# Side-chain changes in an antibody Fv modelled against glutaredoxin

Target, glutaredoxin: MQPVEIYSSPLCGFCHAAKRLLKQKGVNFSEINVLAQPARKSEMLKRANGRHTVPQIFVGKTHVGGYDELSALERAGKLDALLGK

Starting antibody Fv: VH: DVQLQESGPSLVKPSQTLSLTCSVTGDDVLLLPWSWIRKFPGNRLEYMGYVRISGKATYNPSLKSRISITRDTSKNQYYLDLNSVTTEDTATYYCANFYGDYWGQGTLVTVSA VL: DIVLTQSPATLSVTPGNSVSLSCRASQSVGELLHWYQQKSHESPRLLIKYADELESGIPSRFSGSGSGTDFTLSINSVETEDFGMYFCQQLDENLRTFGGGTKLEIK

Modelled complex:
């Protein structure tokens, strides 16, 4: 199973939705709070190839994007394969 | 190996729509964002926009009123439509993945009466 | 728009010598800058990612440095295959832009 990381902030509704979807899939994930750690915001910008909003979700080497992208993969039936399930 | 190939007309008349296809092999179009870039005579590169994994696109604001980037994941293709072209749209058009490490060969499109 | 100014526009060099190419951004882009090579009749080729990370398969004579607004691509001991155009690209998601390019040519 691929490691999952999510860059987030506490008051972000889409971050909450993304985490809920991942929990519903039974996936453990690392959460990186970019508000609490400003240096991690710079890290996110680099890993996300210039995307500057939260959430930003990574599955292994794959940059999925935000909640829109995560939910689109789920609706297309592609998220389980990406996760390695 | 990932390969991208542009296809479409090499000549388009002013005021028409320029439509190009990028065919992708070796990767799933659904799982990455994909870009269109063009190179004008005189070696100026312009980033036109990209389509995200969600299917939503982000466009260069200077083109936003006339550009559409879409995809067909069942054919493993994505597309450029550029409306109302003028001779200033004459350029070599490239498809590329969002990260810039894979590019098509490019296709020269001339806009001429 | 973030404007990238590349200098010089043309750089003439004898093979074996080293060169540096400049890219200056109109506002800070952090480390979010790529360098590309484009030879005649070829597609752009990614050389350097994120200001200083060498792309897989690119010779180690290429290196990148800088952050914020000032960036440099260095080529140690230029080889004849290195002649061509070099472009920088900044990666802001709202609008990515390219520099005007530097032509590296034989002296």
């Amino acid at each position: 199973m691929q490691p999952v990381e999510i860059y987030s902030s506490p008051l972000c509704g889409f971050c909450h939705a993304a985490k809920r979807l991942l929990k519903q899939k039974g996936v453990n994930f690392s959460e990186i709070n970019v508000l609490a750690q400003p240096a991690r915001k710079s890290e996110m910008l680099k890993r996300a190839n210039g995307r500057h909003t939260v959430p930003q979700i990574f599955v292994g080497k794959t940059h999925v994007g935000g909640y829109d992208e995560l939910s689109a993969l789920e609706r297309a039936g592609k998220l389980d394969a990406l996760l390695g399930k | 190996d990932v390969q991208l190939q542009e296809s479409g007309p090499s000549l388009v008349k002013p005021s028409q729509t320029l439509s190009l296809t990028c065919s992708v092999t070796g990767d799933d179009v659904l799982l990455l964002p994909w870009s269109w870039i063009r190179k004008f005579p005189g070696n100026r590169l312009e980033y036109m926009g990209y389509v995200r994994i969600s299917g939503k696109a982000t466009y260069n604001p200077s083109l936003k009123s006339r550009i559409s980037i879409t995809r067909d994941t069942s054919k493993n293709q994505y597309y450029l439509d550029l409306n109302s072209v003028t001779t200033e749209d004459t350029a070599t058009y490239y498809c590329a993945n969002f990260y810039g490490d894979y590019w098509g060969q490019g296709t020269l499109v001339t806009v001429s009466a | 728009d973030i404007v990238l100014t590349q200098s010089p526009a043309t750089l003439s060099v004898t093979p074996g010598n080293s060169v540096s190419l400049s890219c200056r951004a109109s506002q800070s882009v952090g480390e979010l800058l790529h360098w590309y090579q484009q030879k005649s009749h070829e597609s752009p080729r990614l050389l350097i990612k994120y200001a200083d990370e060498l792309e897989s398969g690119i010779p180690s004579r290429f290196s990148g440095s800088g952050s914020g607004t000032d960036f440099t691509l260095s080529i140690n001991s230029v080889e004849t295959e290195d002649f061509g155009m070099y472009f920088c690209q900044q990666l802001d998601e709202n609008l990515r832009t390219f520099g005007g390019g530097t032509k590296l040519e034989i002296k």

The site on the target comprised helical residues Leu45, Lys46, Asp68, Glu69, Ala72, Leu73, Ala76 and Lys78, strand residues His63 and Val64, and a loop of Asn49, Gly50, Arg51 and His52. All structures and binding outcomes here were computed, and none was measured.

Numbering runs sequentially along each chain rather than following an antibody scheme. Binder residues are marked heavy-chain or light-chain, and unmarked residues belong to the target. Each trial was built on and compared with the working design, the best one up to that point, beginning with the starting Fv.

## Trial 1

Against the target, heavy-chain Ile53Thr + heavy-chain Phe98Ser + light-chain Asn94Tyr made for a far worse predicted binder, and the set was dropped. Heavy-chain Ile53, in CDR-H2, had rested against Val64, Glu69 and Leu73, while heavy-chain Phe98, in CDR-H3, lay against Asn49. Light-chain Asn94, in CDR-L3, had only grazed His52. The variant could not be placed reliably on the target. Smaller, polar side chains may have cost nonpolar contact, but no single change could be blamed.

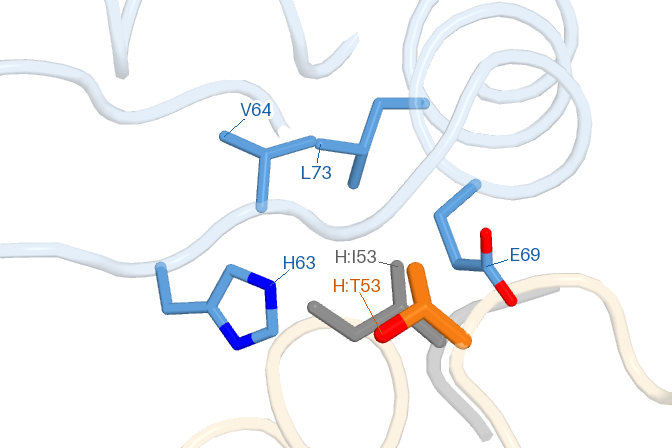
Heavy-chain Ile53Thr near His63, Val64, Glu69 and Leu73, with the old side chain gray, the new one orange and target residues blue. Only one of the repeated predictions is pictured each time, with dashes for its possible hydrogen bonds; a bond that most other predictions lack is treated as absent in the text.

## Trial 2

Predicted binding after light-chain Leu32Val was far worse than that of the working design, so leucine stayed. This CDR-L1 residue had nestled against Leu45 and Lys46, and with valine no dependable binding arrangement emerged. Valine is also hydrophobic but is shorter and branches nearer the backbone, which suggested that leucine's reach mattered here.

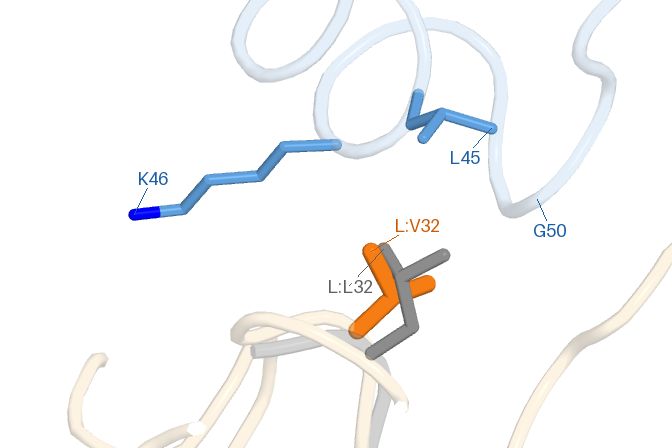
Light-chain Leu32Val beside the target's Leu45, Lys46 and Gly50.

## Trial 3

Heavy-chain Ser54Lys + light-chain Glu31Asp made the Fv bind far worse in the prediction, and neither was kept. Heavy-chain Ser54, in CDR-H2, had sat against Asp68 and Glu69, hydrogen-bonding to the latter. Light-chain Glu31, in CDR-L1, had formed a salt bridge with Lys46. The variant's position was too uncertain to show new contacts. Lysine's charge suited the acidic patch, but it may have been too large, or the shorter aspartate may have fallen short of Lys46.

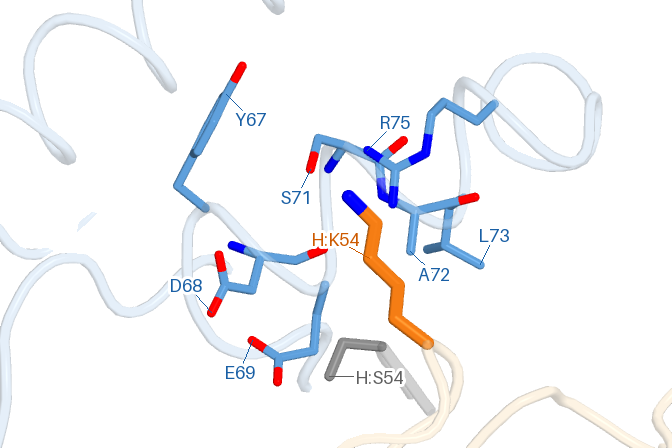
Heavy-chain Ser54Lys laid onto the earlier design's pose, near the target's Asp68, Glu69 and Ala72.

## Trial 4

Once heavy-chain Leu30Pro + light-chain Leu91Ser + light-chain Arg96Gln were introduced, the Fv became a far weaker predicted binder, and all were discarded. Heavy-chain Leu30, in CDR-H1, had leaned on Lys78. In CDR-L3, light-chain Leu91 had touched Asn49, and light-chain Arg96 had hydrogen-bonded to that residue and its backbone. No trustworthy complex was obtained. A disrupted hold on Asn49 and a loop constrained by proline were both plausible causes.

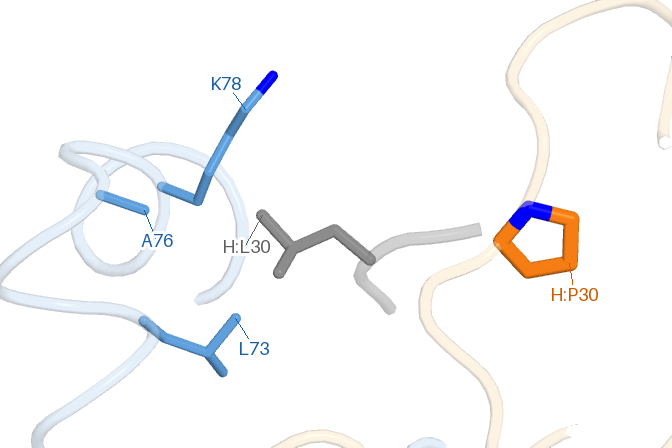
Heavy-chain Leu30Pro laid onto the earlier design's pose, near the target's Leu73, Ala76 and Lys78.

## Trial 5

Relative to the working design, heavy-chain Leu30Ser was predicted to bind about the same, and it was not adopted. Serine retained leucine's contact with Lys78 and added a hydrogen bond to it. The polar interaction perhaps offset the lost hydrocarbon surface, and the position evidently did not require a large hydrophobic residue.

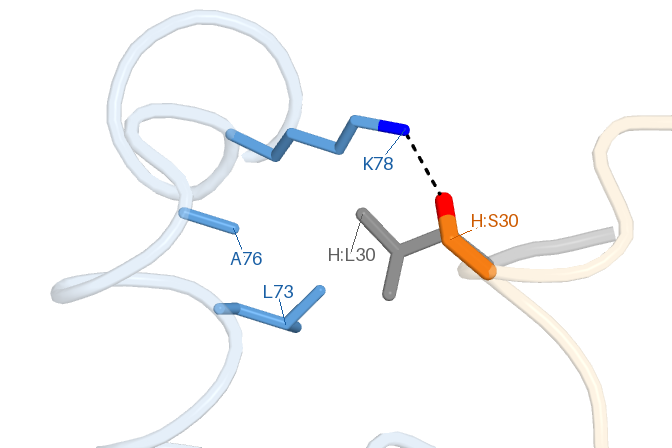
Heavy-chain Leu30Ser beside the target's Leu73, Ala76 and Lys78.

## Trial 6

By the model's reckoning, heavy-chain Ile53Val + light-chain Asn94Phe gave a weaker binder than the working design, which was retained. The variant's placement was again unresolved. Valine, one carbon smaller, may have covered Val64, Glu69 and Leu73 less fully, or phenylalanine may have been too bulky where asparagine had just brushed His52. As in trial 1, both positions changed together, so their effects could not be separated.

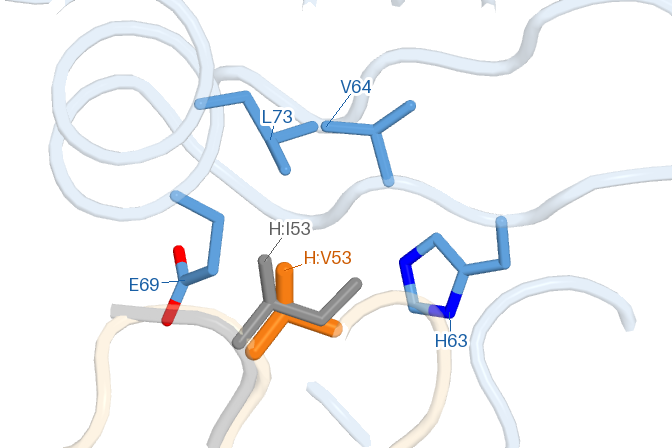
Heavy-chain Ile53Val beside the target's His63, Val64, Glu69 and Leu73.

## Trial 7

Against the target, heavy-chain Leu30Lys made for a far worse binder in the calculation and was rejected. Leucine had lain against Lys78, whereas the lysine variant found no well-defined position. Since uncharged serine had been tolerated, repulsion between the new positive charge and Lys78 was a reasonable inference.

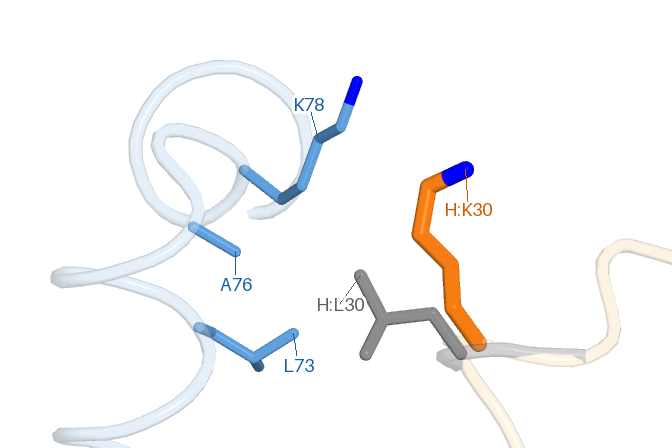
Heavy-chain Leu30Lys beside the target's Leu73, Ala76 and Lys78.

## Trial 8

Computed binding after heavy-chain Leu30Ile was on par with that of the working design, which stayed unchanged. Isoleucine kept the contact with Lys78 and also reached Leu73. This added hydrophobic contact brought no clear benefit, consistent with a position that accepted more than one uncharged side chain.

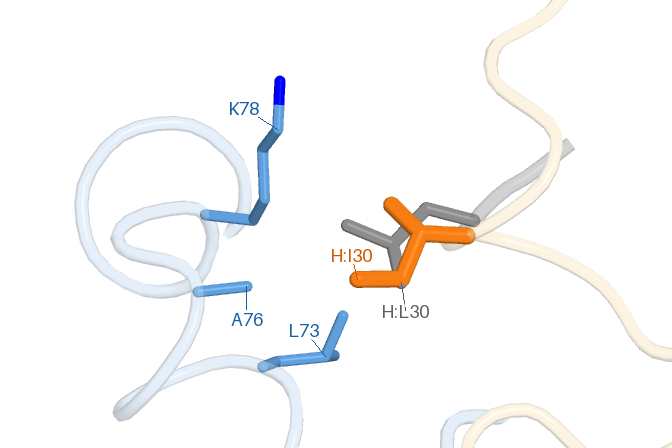
Heavy-chain Leu30Ile beside the target's Leu73, Ala76 and Lys78.

## Trial 9

Heavy-chain Leu30Ile + heavy-chain Phe98Glu + light-chain Leu91Thr made the Fv bind far better in the prediction, and this variant became the working design. Heavy-chain Ile30 again touched Leu73 and Lys78. Heavy-chain Glu98 exchanged phenylalanine's contact with Asn49 for a salt bridge to Arg51. Light-chain Thr91 stayed against Asn49 and added a hydrogen bond that leucine's side chain could not make.

Nearby, heavy-chain Tyr50 now lay against Arg51 and hydrogen-bonded to it, and heavy-chain Arg52 no longer sat close to that like charge. The backbone of light-chain Asp92 gained a hydrogen bond to His52. Light-chain Tyr50 lost its hydrogen bond to Asn49, and light-chain Glu93 its packing against Arg51.

Because the isoleucine alone had been neutral, the gain probably came from one or both of the other changes, which gave this polar target loop complementary partners.

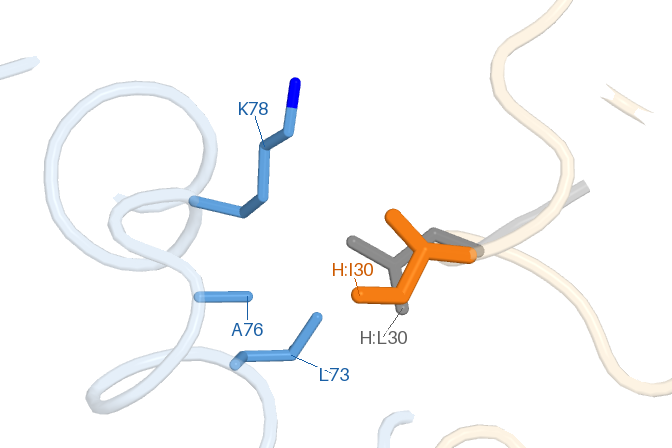
Heavy-chain Leu30Ile with the target's Leu73, Ala76 and Lys78.

## Trial 10

Once light-chain Gly30Asn + light-chain Asp92Tyr were introduced, the Fv became a tighter predicted binder, and both were carried forward. In CDR-L1, glycine had made no lasting contact, and asparagine only skimmed Leu45. In CDR-L3, tyrosine preserved the backbone hydrogen bond to His52 and settled against Leu45 and His52. Light-chain Glu31 traded its salt bridge with Lys46 for simple packing. The added aromatic surface seemed the likelier source of the gain, although neither change was tried alone.

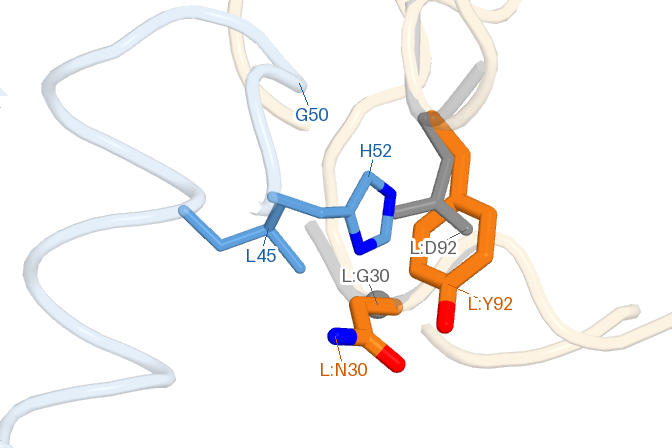
Light-chain Asp92Tyr and Gly30Asn near the target's Leu45, Gly50 and His52.

## Trial 11

Relative to the working design, heavy-chain Leu31Val + heavy-chain Ser54Glu + light-chain Tyr50Phe was predicted to bind far worse, and the set was dropped. Heavy-chain Val31, in CDR-H1, pressed against Thr62 and Leu73, which leucine had only grazed. Light-chain Phe50, in CDR-L2, kept tyrosine's contact with Lys46. Heavy-chain Glu54 lost serine's hydrogen bond to Glu69 and put a negative charge beside Asp68 and Glu69, making repulsion the leading suspect. The salt bridge from heavy-chain Asp28 to Lys78 also vanished, as did the contacts of heavy-chain Tyr50 with Arg51.

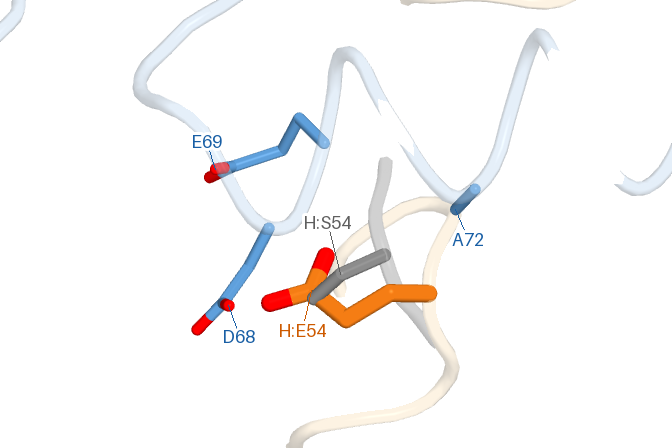
Heavy-chain Ser54Glu beside the target's Asp68, Glu69 and Ala72.

## Trial 12

By the model's reckoning, heavy-chain Tyr99Asp + light-chain Tyr50His gave a far weaker binder than the working design, and both tyrosines stayed. Heavy-chain Tyr99, in CDR-H3, had lain against Asn49 and hydrogen-bonded to His63, whereas aspartate offered only a hydrogen bond to Asn49. Light-chain His50 kept the Lys46 contact and added a hydrogen bond to its backbone.

Heavy-chain Leu31 gained contact with Leu73 and Leu82, but heavy-chain Asp28 lost Lys78 and heavy-chain Ile30 lost Leu73. Arg51 lost its hydrogen bond with heavy-chain Tyr50 and again lay near heavy-chain Arg52. Removing tyrosine bulk may have shifted the heavy chain in a way the new hydrogen bonds could not offset.

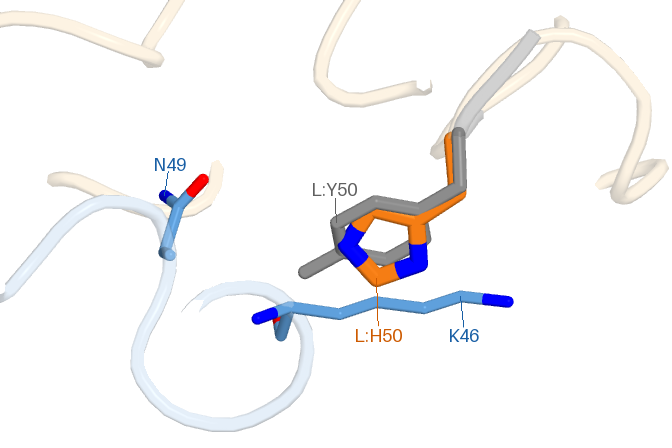
Light-chain Tyr50His beside the target's Lys46 and Asn49.

## Trial 13

Against the target, heavy-chain Pro33Asp made for a worse predicted binder and was not kept. Neither side chain at this CDR-H1 position made lasting target contact. Nevertheless, heavy-chain Asp28 lost its salt bridge to Lys78, heavy-chain Ile30 left Leu73, and heavy-chain Arg52 lost Asp68 while approaching Arg51. Heavy-chain Tyr99 gained a hydrogen bond to the Arg47 backbone. Proline may have helped indirectly by holding the loop in shape.

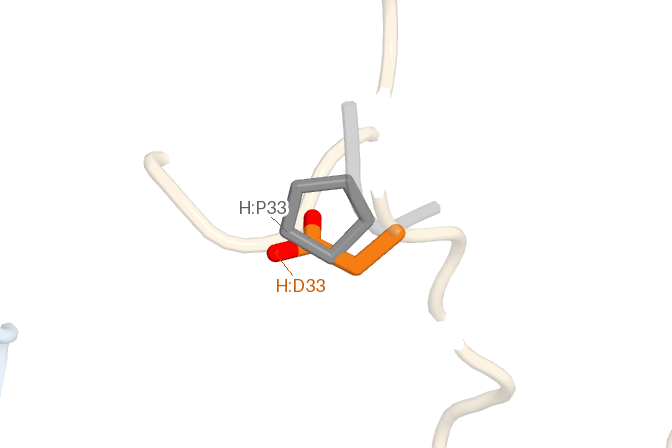
Heavy-chain Pro33Asp, with no target residue close enough to be drawn.

## Trial 14

Modelled binding after heavy-chain Ile30Pro + heavy-chain Ser54Gln + light-chain Leu32Asn was far worse than that of the working design, and all were discarded. Heavy-chain Ile30 had contacted Leu73 and Lys78, heavy-chain Ser54 had fitted against Asp68 and Glu69, and light-chain Leu32 had met Leu45 and Asn49. The variant could not be docked with any certainty. Losing the leucine might have sufficed, given trial 2, but proline's rigidity or glutamine's size could also have contributed.

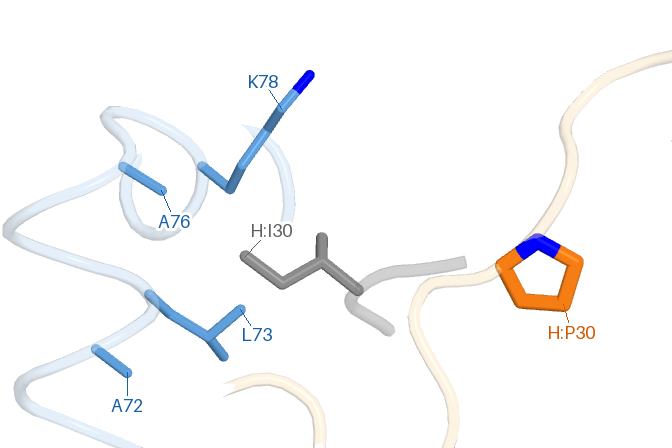
Heavy-chain Ile30Pro laid onto the earlier design's pose, near the target's Ala72, Leu73, Ala76 and Lys78.

## Trial 15

Heavy-chain Leu32Gln made the Fv bind better in the prediction and entered the working design. Neither leucine nor glutamine at this CDR-H1 position touched the target consistently, and the only difference noted was that heavy-chain Ile30 lost contact with Lys78. The contacts did not explain the gain.

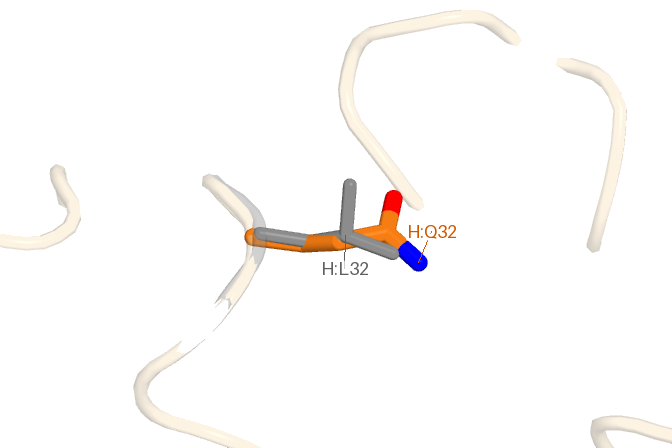
Heavy-chain Leu32Gln, with no target residue near enough to be shown.

## Trial 16

Once heavy-chain Tyr50Glu + heavy-chain Ile53Tyr + light-chain Tyr50Asp were introduced, the Fv became a far weaker predicted binder, and none was retained. Heavy-chain Glu50, in CDR-H2, replaced tyrosine's packing and hydrogen bond at Arg51 with a salt bridge. Heavy-chain Tyr53 touched Ala72 and Leu73, giving up Val64 and Glu69. Light-chain Asp50 stayed against Lys46 without forming a salt bridge.

Heavy-chain Leu31 gained Leu73 and Leu82, and heavy-chain Glu98 packed against Asn49. However, heavy-chain Asp28 lost Lys78, heavy-chain Ile30 lost Leu73, and heavy-chain Tyr99 lost Asn49. The added charge pairing apparently could not compensate for the altered fit.

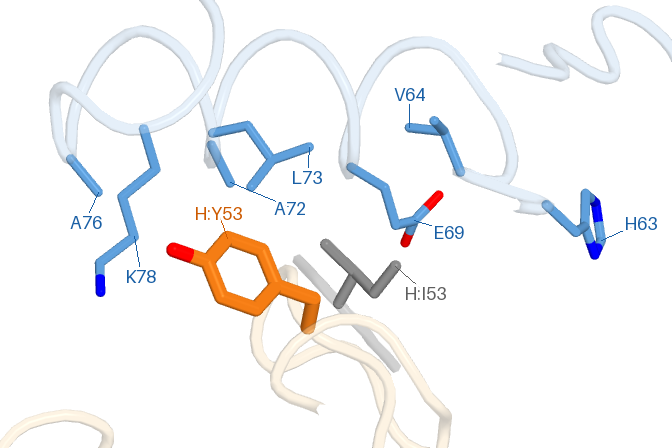
Heavy-chain Ile53Tyr near the target's Val64, Glu69, Ala72 and Leu73.

## The resulting design

The best design was that of trial 15, which had a confidently modelled interface and was predicted to bind far better than the start. It carried heavy-chain Leu30Ile + Leu32Gln + Phe98Glu and light-chain Gly30Asn + Leu91Thr + Asp92Tyr.

Final Fv: VH: DVQLQESGPSLVKPSQTLSLTCSVTGDDVILQPWSWIRKFPGNRLEYMGYVRISGKATYNPSLKSRISITRDTSKNQYYLDLNSVTTEDTATYYCANEYGDYWGQGTLVTVSA VL: DIVLTQSPATLSVTPGNSVSLSCRASQSVNELLHWYQQKSHESPRLLIKYADELESGIPSRFSGSGSGTDFTLSINSVETEDFGMYFCQQTYENLRTFGGGTKLEIK

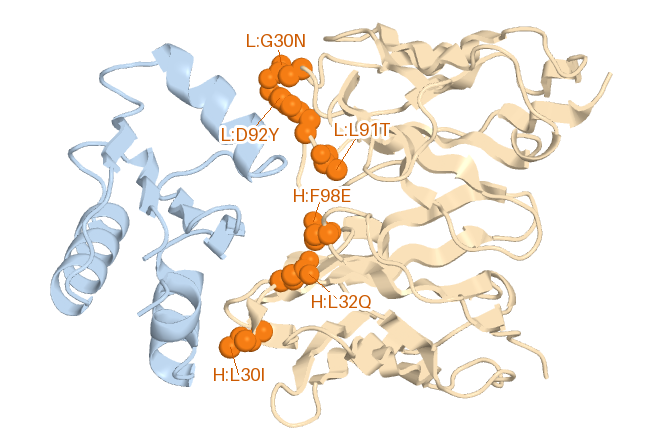
The whole final complex, with the target pale blue, the binder pale orange and side chains that differ from the start as orange spheres.

## What the predictions favored

At the target's loop, the predictions favored polar partners supported by aromatic rings. Arg51 was met by acidic heavy-chain Glu98 and by heavy-chain Tyr50. Asn49 took hydrogen bonds from light-chain Thr91 and Arg96, with heavy-chain Tyr99 alongside. Leu45 and Lys46 suited the hydrophobic reach of light-chain Leu32, while light-chain Tyr92 covered Leu45 and His52. Light-chain Tyr50 and Glu53 supplied a ring and a negative charge for Lys46.

On the other side, the favored arrangement placed aliphatic heavy-chain Ile53 against Val64 and Leu73. The acidic Asp68 and Glu69 were met by small, polar heavy-chain Ser54, flanked by basic heavy-chain Arg52 and Lys56. Heavy-chain Asp28 paired with Lys78, a salt bridge lost in several weaker predicted binders. Heavy-chain position 30 accepted leucine, isoleucine or serine, and away from direct contact the model preferred heavy-chain Gln32 and Pro33.

The clearest changes to avoid, each unfavorable alone in the predictions, were lysine at heavy-chain position 30, valine at light-chain position 32 and aspartate at heavy-chain position 33. Larger or charged residues at heavy-chain position 54, substitutes for heavy-chain Ile53 and replacements of the interface tyrosines also fared poorly, though only in combinations, so the case against each was less certain.